Q: The target is a bacterial YtxH domain-containing protein, possibly just one domain of it: MSTLDAYKDKLKAKYDQFTAQVREAGADARIESNSKYSDFQDKKNDFETAWNDFLNSSEDKGEEMKARAEAKYKEMEAKWHEMKSEM

The starting nanobody, numbered sequentially along its chain, is: QVQLVESGGGSVQPGGSLRLSCVVSGYTFSFLAMGWFRQVPGKGLEWVSGIGSGGRNTYYADSVKGRFTISQDNAKNTVYLQMNSLKPEDTAMYYCAAGFFLSRYPSQYQYWGKGTQVTVSS

This is the structural model for those sequences.
């Protein structure tokens, strides 16, 4: 396992706590009726794109891709809190 | 309880086509990102294709790009892998996987099917 791969694995673990909370909400089909659901899904897909770009990045582009992924994570997290407050 | 059940595997000659299906139960389907992985005995899992939550983004491994198409039917809680122009090197056990974020890495997927065998030989 390369040093970059080990670092990427550690970052995956960092985000697991948030995903556990989101996962629990997805067990309730009523989440699809929330007025913010589509907006949250858009931000989730934006993060998924940036995250996969980071995971596939070379070492020399890793910090740029990480920063982009972190920015998208914060946007997704903000939208999640908006949606959760209406639940 | 989340369950993934693959189907559609079989034997075909080179140049043939197969469509794999994976039916998901026990969760809000549109909330899941789905992936297809494959494995030849004695080797590790190889990522094949993925589709983002709600069917919004699709991705393919270079080895299958242009030949395989991932899609889904949200009403049927089903993800598909259409496999065209099949080659002997596509022979493998194919697994569908579900997680909360689209990824090329198996460790990002929490739920896995038991697999369906695809064999391409003359």
């Amino acid at each position: 396992m390369s040093t970059l791969d080990a670092y990427k694995d550690k970052l995956k673990a960092k985000y697991d706590q948030f995903t556990a909370q989101v996962r629990e909400a997805g067990a309730d089909a009523r989440i699809e009726s929330n007025s913010k659901y589509s907006d949250f899904q858009d931000k989730k897909n934006d993060f998924e794109t940036a995250w996969n770009d980071f995971l596939n990045s070379s070492e020399d582009k890793g910090e740029e891709m990480k920063a982009r992924a972190e920015a998208k994570y914060k946007e997704m997290e903000a939208k999640w809190h908006e949606m959760k407050s209406e639940m | 309880q989340v369950q993934l059940v693959e189907s559609g595997g079989g034997s075909v000659q080179p140049g043939g086509s197969l469509r794999l299906s994976c039916v998901v139960s026990g969760y809000t389907f549109s909330f899941l990102a789905m992936g297809w992985f494959r494995q030849v005995p004695g080797k590790g899992l190889e990522w094949v294709s993925g589709i983002g939550s709600g069917g919004r983004n699709t991705y393919y491994a270079d080895s299958v790009k242009g030949r395989f198409t991932i899609s889904q039917d949200n009403a049927k809680n089903t993800v598909y892998l259409q496999m065209n122009s099949l080659k002997p090197e596509d022979t493998a056990m194919y697994y569908c996987a579900a997680g909360f974020f689209l990824s090329r890495y198996p460790s990002q997927y929490q739920y896995w099917g038991k697999g369906t065998q695809v064999t391409v030989s003359s």

A: All structures and binding effects discussed here come from computation rather than measurement.

Q: The first step is R56K, in the binder's CDR2. What does it do?

A: The predicted effect is neutral, so the starting design remains the incumbent, the best so far. Arginine forms a salt bridge with target D42 and rests against target N45. Lysine keeps the bridge but gives up the packing, while binder R104 gains a hydrogen bond to target N56. Either positive side chain seems adequate here.

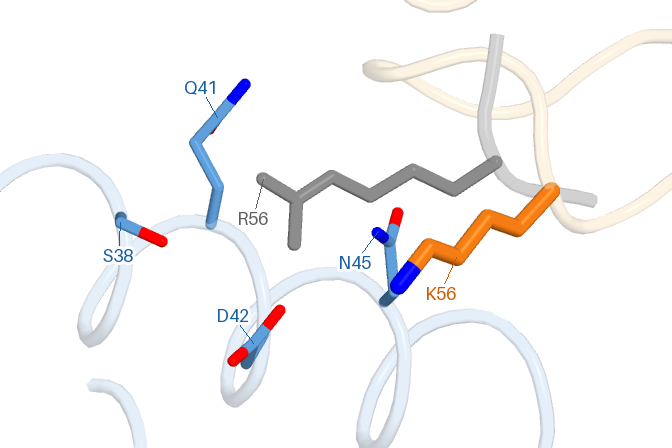
R56K near target D42 and N45, with the old side chain gray, the new one orange and target residues blue. These views use one predicted model apiece and draw its polar contacts as dashes; the description keeps to bonds found in a majority of the models.

Q: How does F31Y, in CDR1, fare?

A: It is far inferior by the score and is dropped. Phenylalanine sits among target V22, G26, I31, Y37 and F40, a largely nonpolar patch. With tyrosine, the complex cannot be modelled with confidence. The only addition is a hydroxyl, which may lack room or a hydrogen-bonding partner in such surroundings.

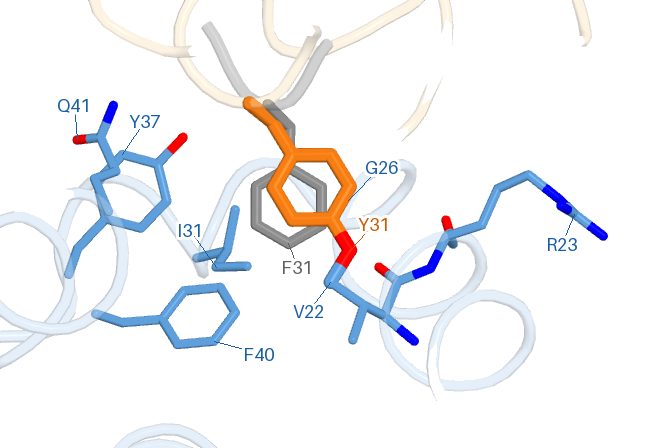
F31Y with target V22, G26, I31, Y37 and F40.

Q: And S30F, next door?

A: The predicted effect is strongly negative, and serine stays. It hydrogen-bonds to target E32 and Y37, and its backbone bonds to target Q41. The phenylalanine variant has no reliable placement on the target. A bulky ring cannot make the hydroxyl's bonds and probably crowds this polar spot.

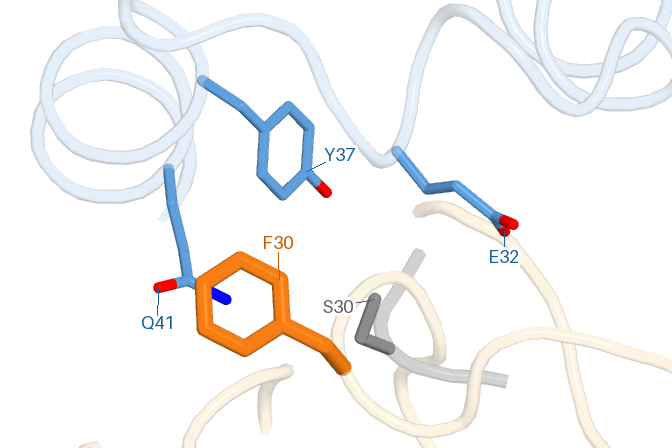
S30F beside target E32, Y37 and Q41.

Q: What happens with Y105S, in CDR3?

A: It scores level with the incumbent, which stands. Tyrosine lies against target K12 and L55, whereas serine makes no lasting contact. Since the ring can go at no apparent cost, its packing probably contributes little.

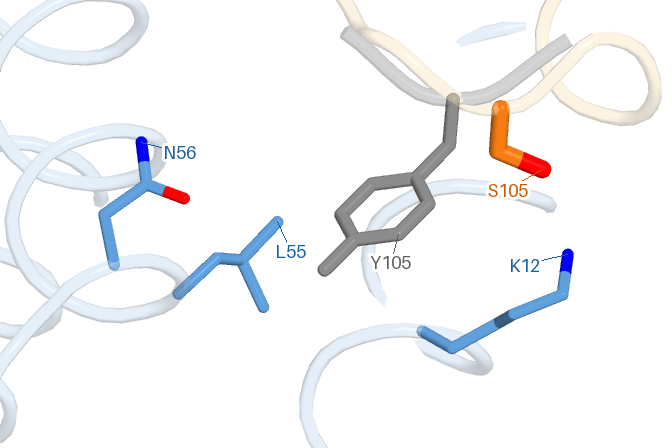
Y105S with target K12, L55 and N56.

Q: What about F31L?

A: The predicted effect is positive, and this design becomes the incumbent. Of the residues the ring packs against, leucine keeps only target V22, but its backbone now hydrogen-bonds to target Y37 and K44. Nearby, binder Y27 gains a bond to the backbone of target V22 and binder T28 settles against target G26, while binder Y105 leaves target K12. A smaller, still nonpolar side chain may let CDR1 seat better in this design.

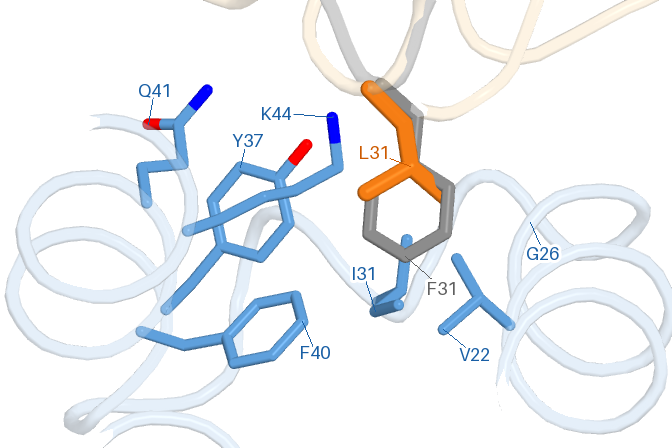
F31L among target V22, I31, Y37, F40 and K44.

Q: On that background, how does S30N do?

A: It is inferior by the score and is not kept. Asparagine preserves the hydrogen bond to target E32 and the backbone bond to target Q41, but loses the one to target Y37. Further off, binder S53 gains bonds to target E48 as binder L102 loses its own. Taken with the phenylalanine result, this suggests that polarity is not enough: the short serine hydroxyl suits the spacing of target E32 and Y37.

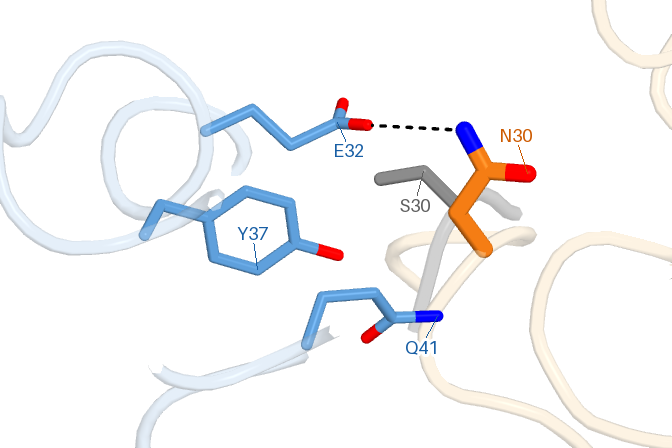
S30N next to target E32, Y37 and Q41.

Q: What does F100M, in CDR3, bring?

A: A positive predicted effect, so the incumbent is now F31L/F100M. Phenylalanine packs against target T19 and R23, with a backbone hydrogen bond to target K44. Methionine retains all of this and also reaches target V22, perhaps because a flexible chain follows the helix surface better than a rigid ring. Binder F101 gains contact with target T19 and binder R56 bonds to the backbone of target N45, although binder Y27 loses its bond to target V22.

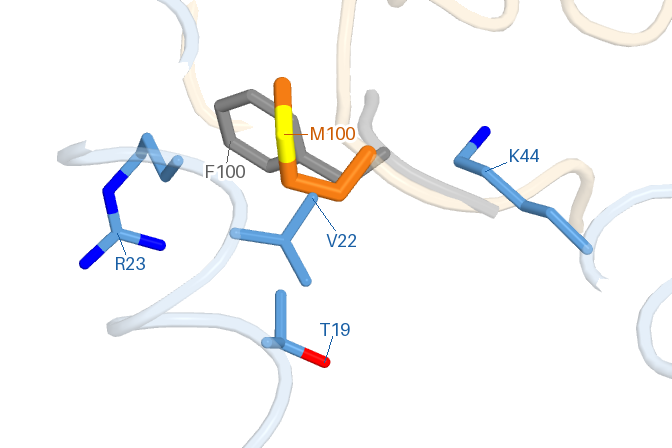
F100M with target T19, V22, R23 and K44.

Q: Does S107E, in the same loop, change anything?

A: Its predicted effect is negligible, and it is not carried forward. Neither serine nor glutamate stays in contact with the target, so the added charge has no steady partner there. Binder R56 loses its bond to the backbone of target N45, without evident cost.

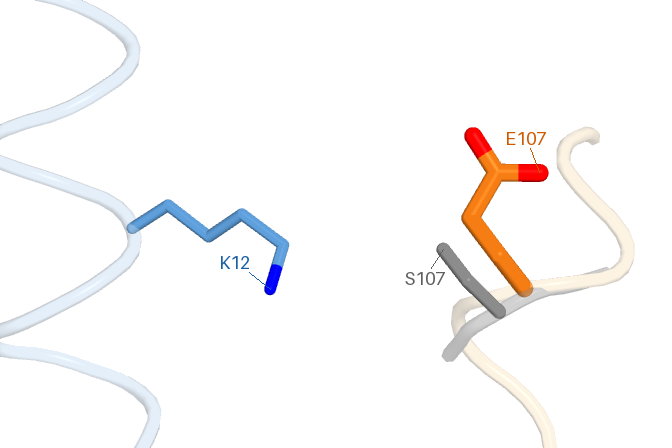
S107E shown with target K12.

Q: Where does L102A, also in CDR3, land?

A: It is superior by the score, making F31L/F100M/L102A the incumbent. Leucine bonds through its backbone to target E48 and N52, and its side chain leans on that glutamate. Alanine keeps the backbone bonds and gives up the packing. Binder N57 and Y59 now hydrogen-bond to target E48, and binder N57 packs against target N45, while binder F101 loses touch with target F18. Trimming the leucine plausibly frees the glutamate for polar partners in CDR2, which suit a carboxylate better than a hydrocarbon does.

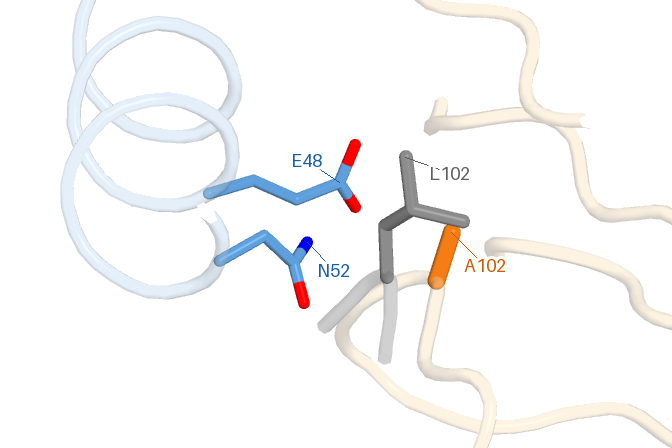
L102A beside target E48 and N52.

Q: Back in CDR1, what is the result of L31H?

A: The predicted effect is strongly negative, so leucine remains. In the incumbent it touches target V22 and K44, and its backbone bonds to target Y37 and K44. Histidine instead hydrogen-bonds to target E32 and lies against E32 and Y37. Binder T28 loses its packing on target G26 and I31, and binder S30 its bond to target Y37. The polar ring seems to turn away from the nonpolar patch and unsettle its neighbors.

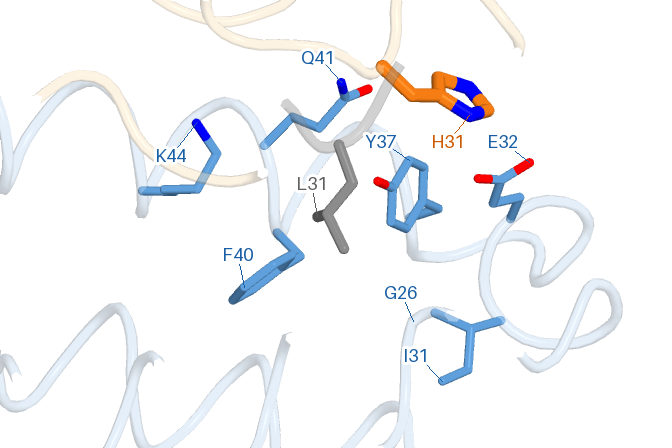
L31H with target I31, E32, Y37 and K44.

Q: And L31F, which restores the starting residue?

A: The score is essentially unchanged, and the incumbent keeps leucine. Phenylalanine spreads across target V22, G26, I31, Y37, F40, Q41 and K44, and this time it also has the backbone bonds to Y37 and K44. That may be why leucine's earlier advantage disappears, which would make it dependent on the rest of the binder. Broader contact alone brings no predicted gain.

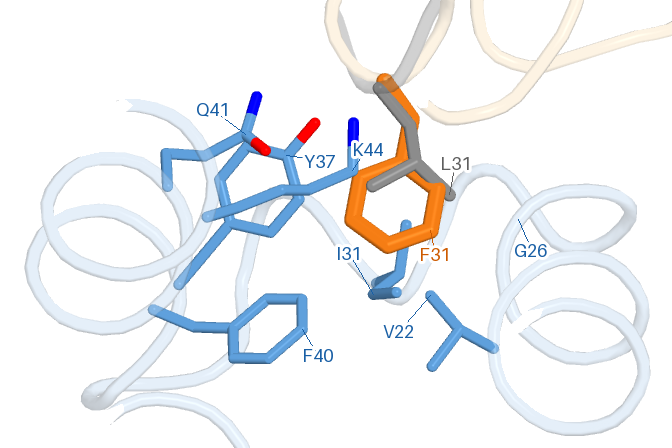
L31F among target V22, G26, I31, Y37, F40 and K44.

Q: How does G52L, in CDR2, compare?

A: It is far inferior by the score and is discarded. Glycine only grazes target N45 and E48. Leucine packs against target E48, and binder S53 gains a hydrogen bond to target N45, but binder R56 and N57 lose their bonds to that asparagine. A side chain here probably obstructs the close approach that CDR2 needs.

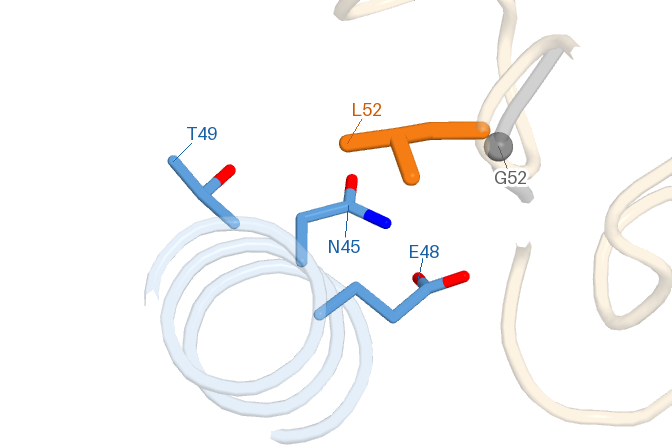
G52L near target N45, E48 and T49.

Q: What about G52H at the same position?

A: Here the predicted effect is negative, though less severe, and glycine stays. Histidine rests against target E48 and T49, while binder S53 and R56 lose hydrogen bonds to target N45, and binder L31 loses its backbone bond to target Y37. Both a polar and a nonpolar side chain disturb the bonding around target N45, which points to a lack of space. The contacts do not settle why leucine costs more.

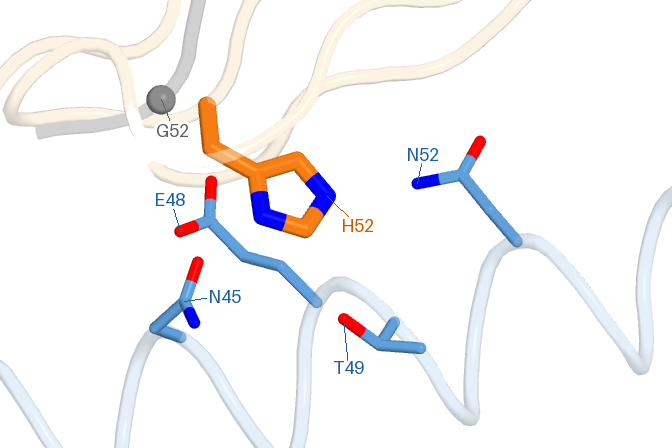
G52H with target N45, E48, T49 and N52.

Q: What comes of R104K, in CDR3?

A: It ties with the incumbent and is not adopted. Arginine hydrogen-bonds to target N56, and lysine does the same. Both are long, flexible donors, so the bond apparently does not depend on arginine's guanidinium group.

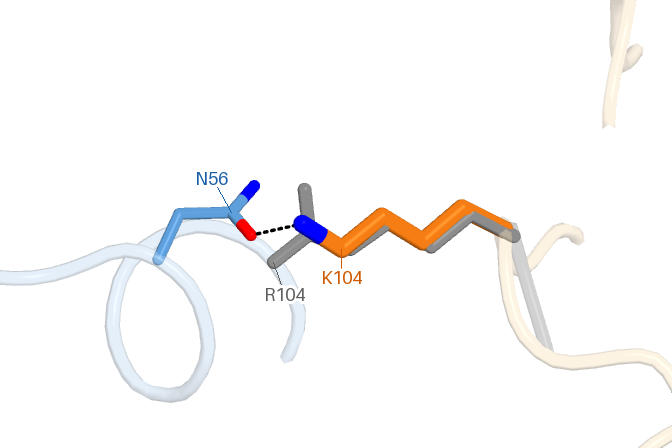
R104K beside target N56.

Q: How does N57D, in CDR2, turn out?

A: The predicted effect is neutral, leaving the incumbent in place. Asparagine hydrogen-bonds to target N45, E48 and T49. Aspartate keeps only the bond to target T49 and puts a negative charge near target E48, which would ordinarily be unfavorable. Meanwhile binder R56 gains a salt bridge with target D42, and binder M100 packs against target K44. These gains may offset the losses, but the contacts alone do not establish that.

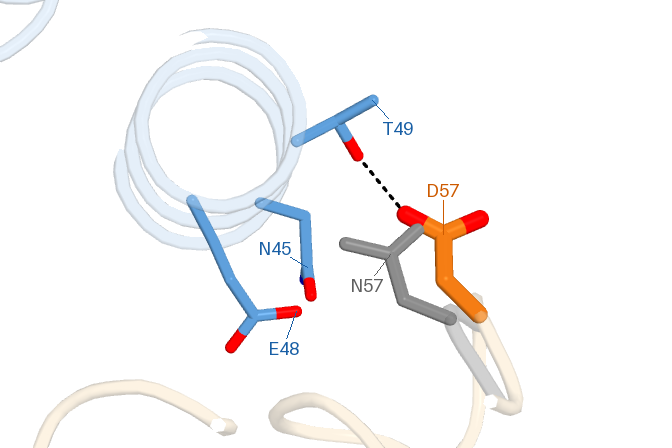
N57D with target N45, E48 and T49.

Q: What does L31V do in CDR1?

A: By the score it is about equal, so leucine is retained. Valine trades packing on target V22 and K44 for target G26, I31 and Y37, and keeps the backbone bonds to Y37 and K44. Binder T28 shifts from target G26 and I31 toward target A29. The site appears to accept hydrocarbon side chains of several sizes, in contrast to tyrosine and histidine with their polar groups.

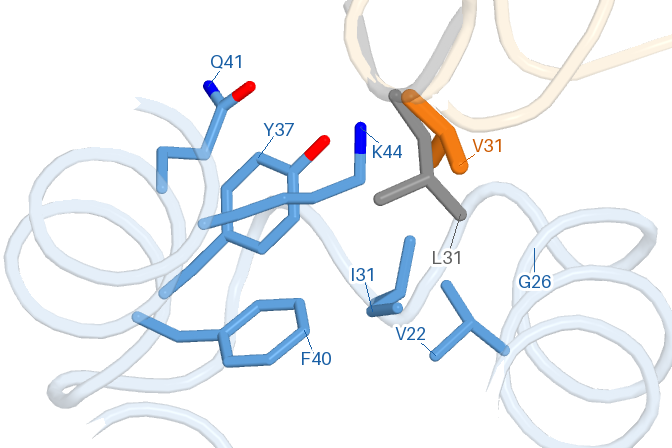
L31V among target V22, G26, I31, Y37 and K44.

Q: And R104Y, in CDR3?

A: There is no appreciable predicted effect, and arginine stays. Tyrosine preserves the hydrogen bond to target N56 and adds packing against it. Arginine, lysine and tyrosine all make that bond and score alike, so positive charge seems unnecessary here.

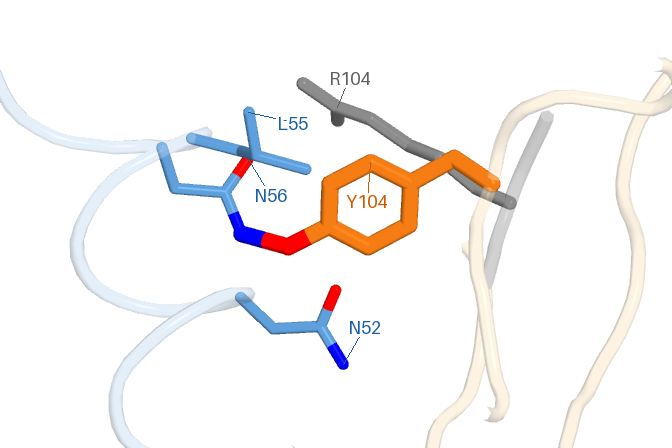
R104Y with target N52, L55 and N56.

Q: Which design is best overall?

A: F31L/F100M/L102A is far superior to the start by the score, and its interface is modelled with confidence. Its sequence is: QVQLVESGGGSVQPGGSLRLSCVVSGYTFSLLAMGWFRQVPGKGLEWVSGIGSGGRNTYYADSVKGRFTISQDNAKNTVYLQMNSLKPEDTAMYYCAAGMFASRYPSQYQYWGKGTQVTVSS

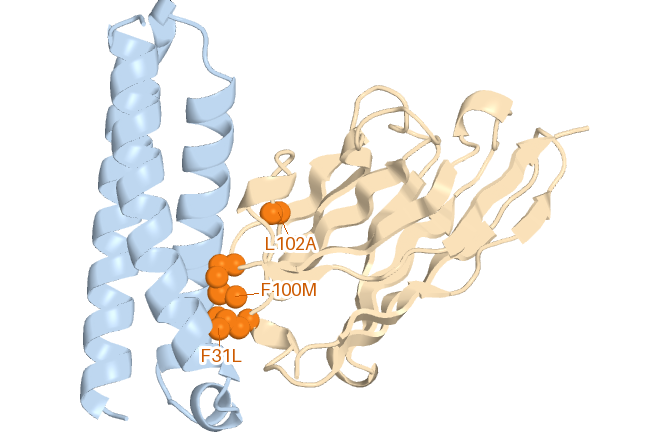
The whole final complex, with the target pale blue, the binder pale orange and side chains that differ from the start as orange spheres.

Q: What does this target want from a binder?

A: In CDR1, the predictions favor a nonpolar side chain at binder position 31, facing the patch around target V22, I31 and Y37. Leucine, phenylalanine and valine do about equally well in the final background. Beside it they favor serine at 30, bonding to target E32 and Y37. Binder Y27 and T28 lie along the target stretch from R23 to E32, though no step tests them.

In CDR2, they favor glycine at 52, apparently leaving room for binder S53, R56, N57 and Y59 to hydrogen-bond with target K44, N45, E48 and T49. In CDR3, they favor flexible methionine at 100, against target T19, V22 and R23, and small alanine at 102, whose backbone bonds to target E48 and N52. Between them, the untested binder F101 packs broadly, reaching target Y15, F47 and M76.

Binder positions 56, 57, 104, 105 and 107 tolerate the replacements tried, with no predicted gain. What the predictions argue against is a ring with a polar group at 31, a larger residue in place of serine at 30, and added bulk at 52.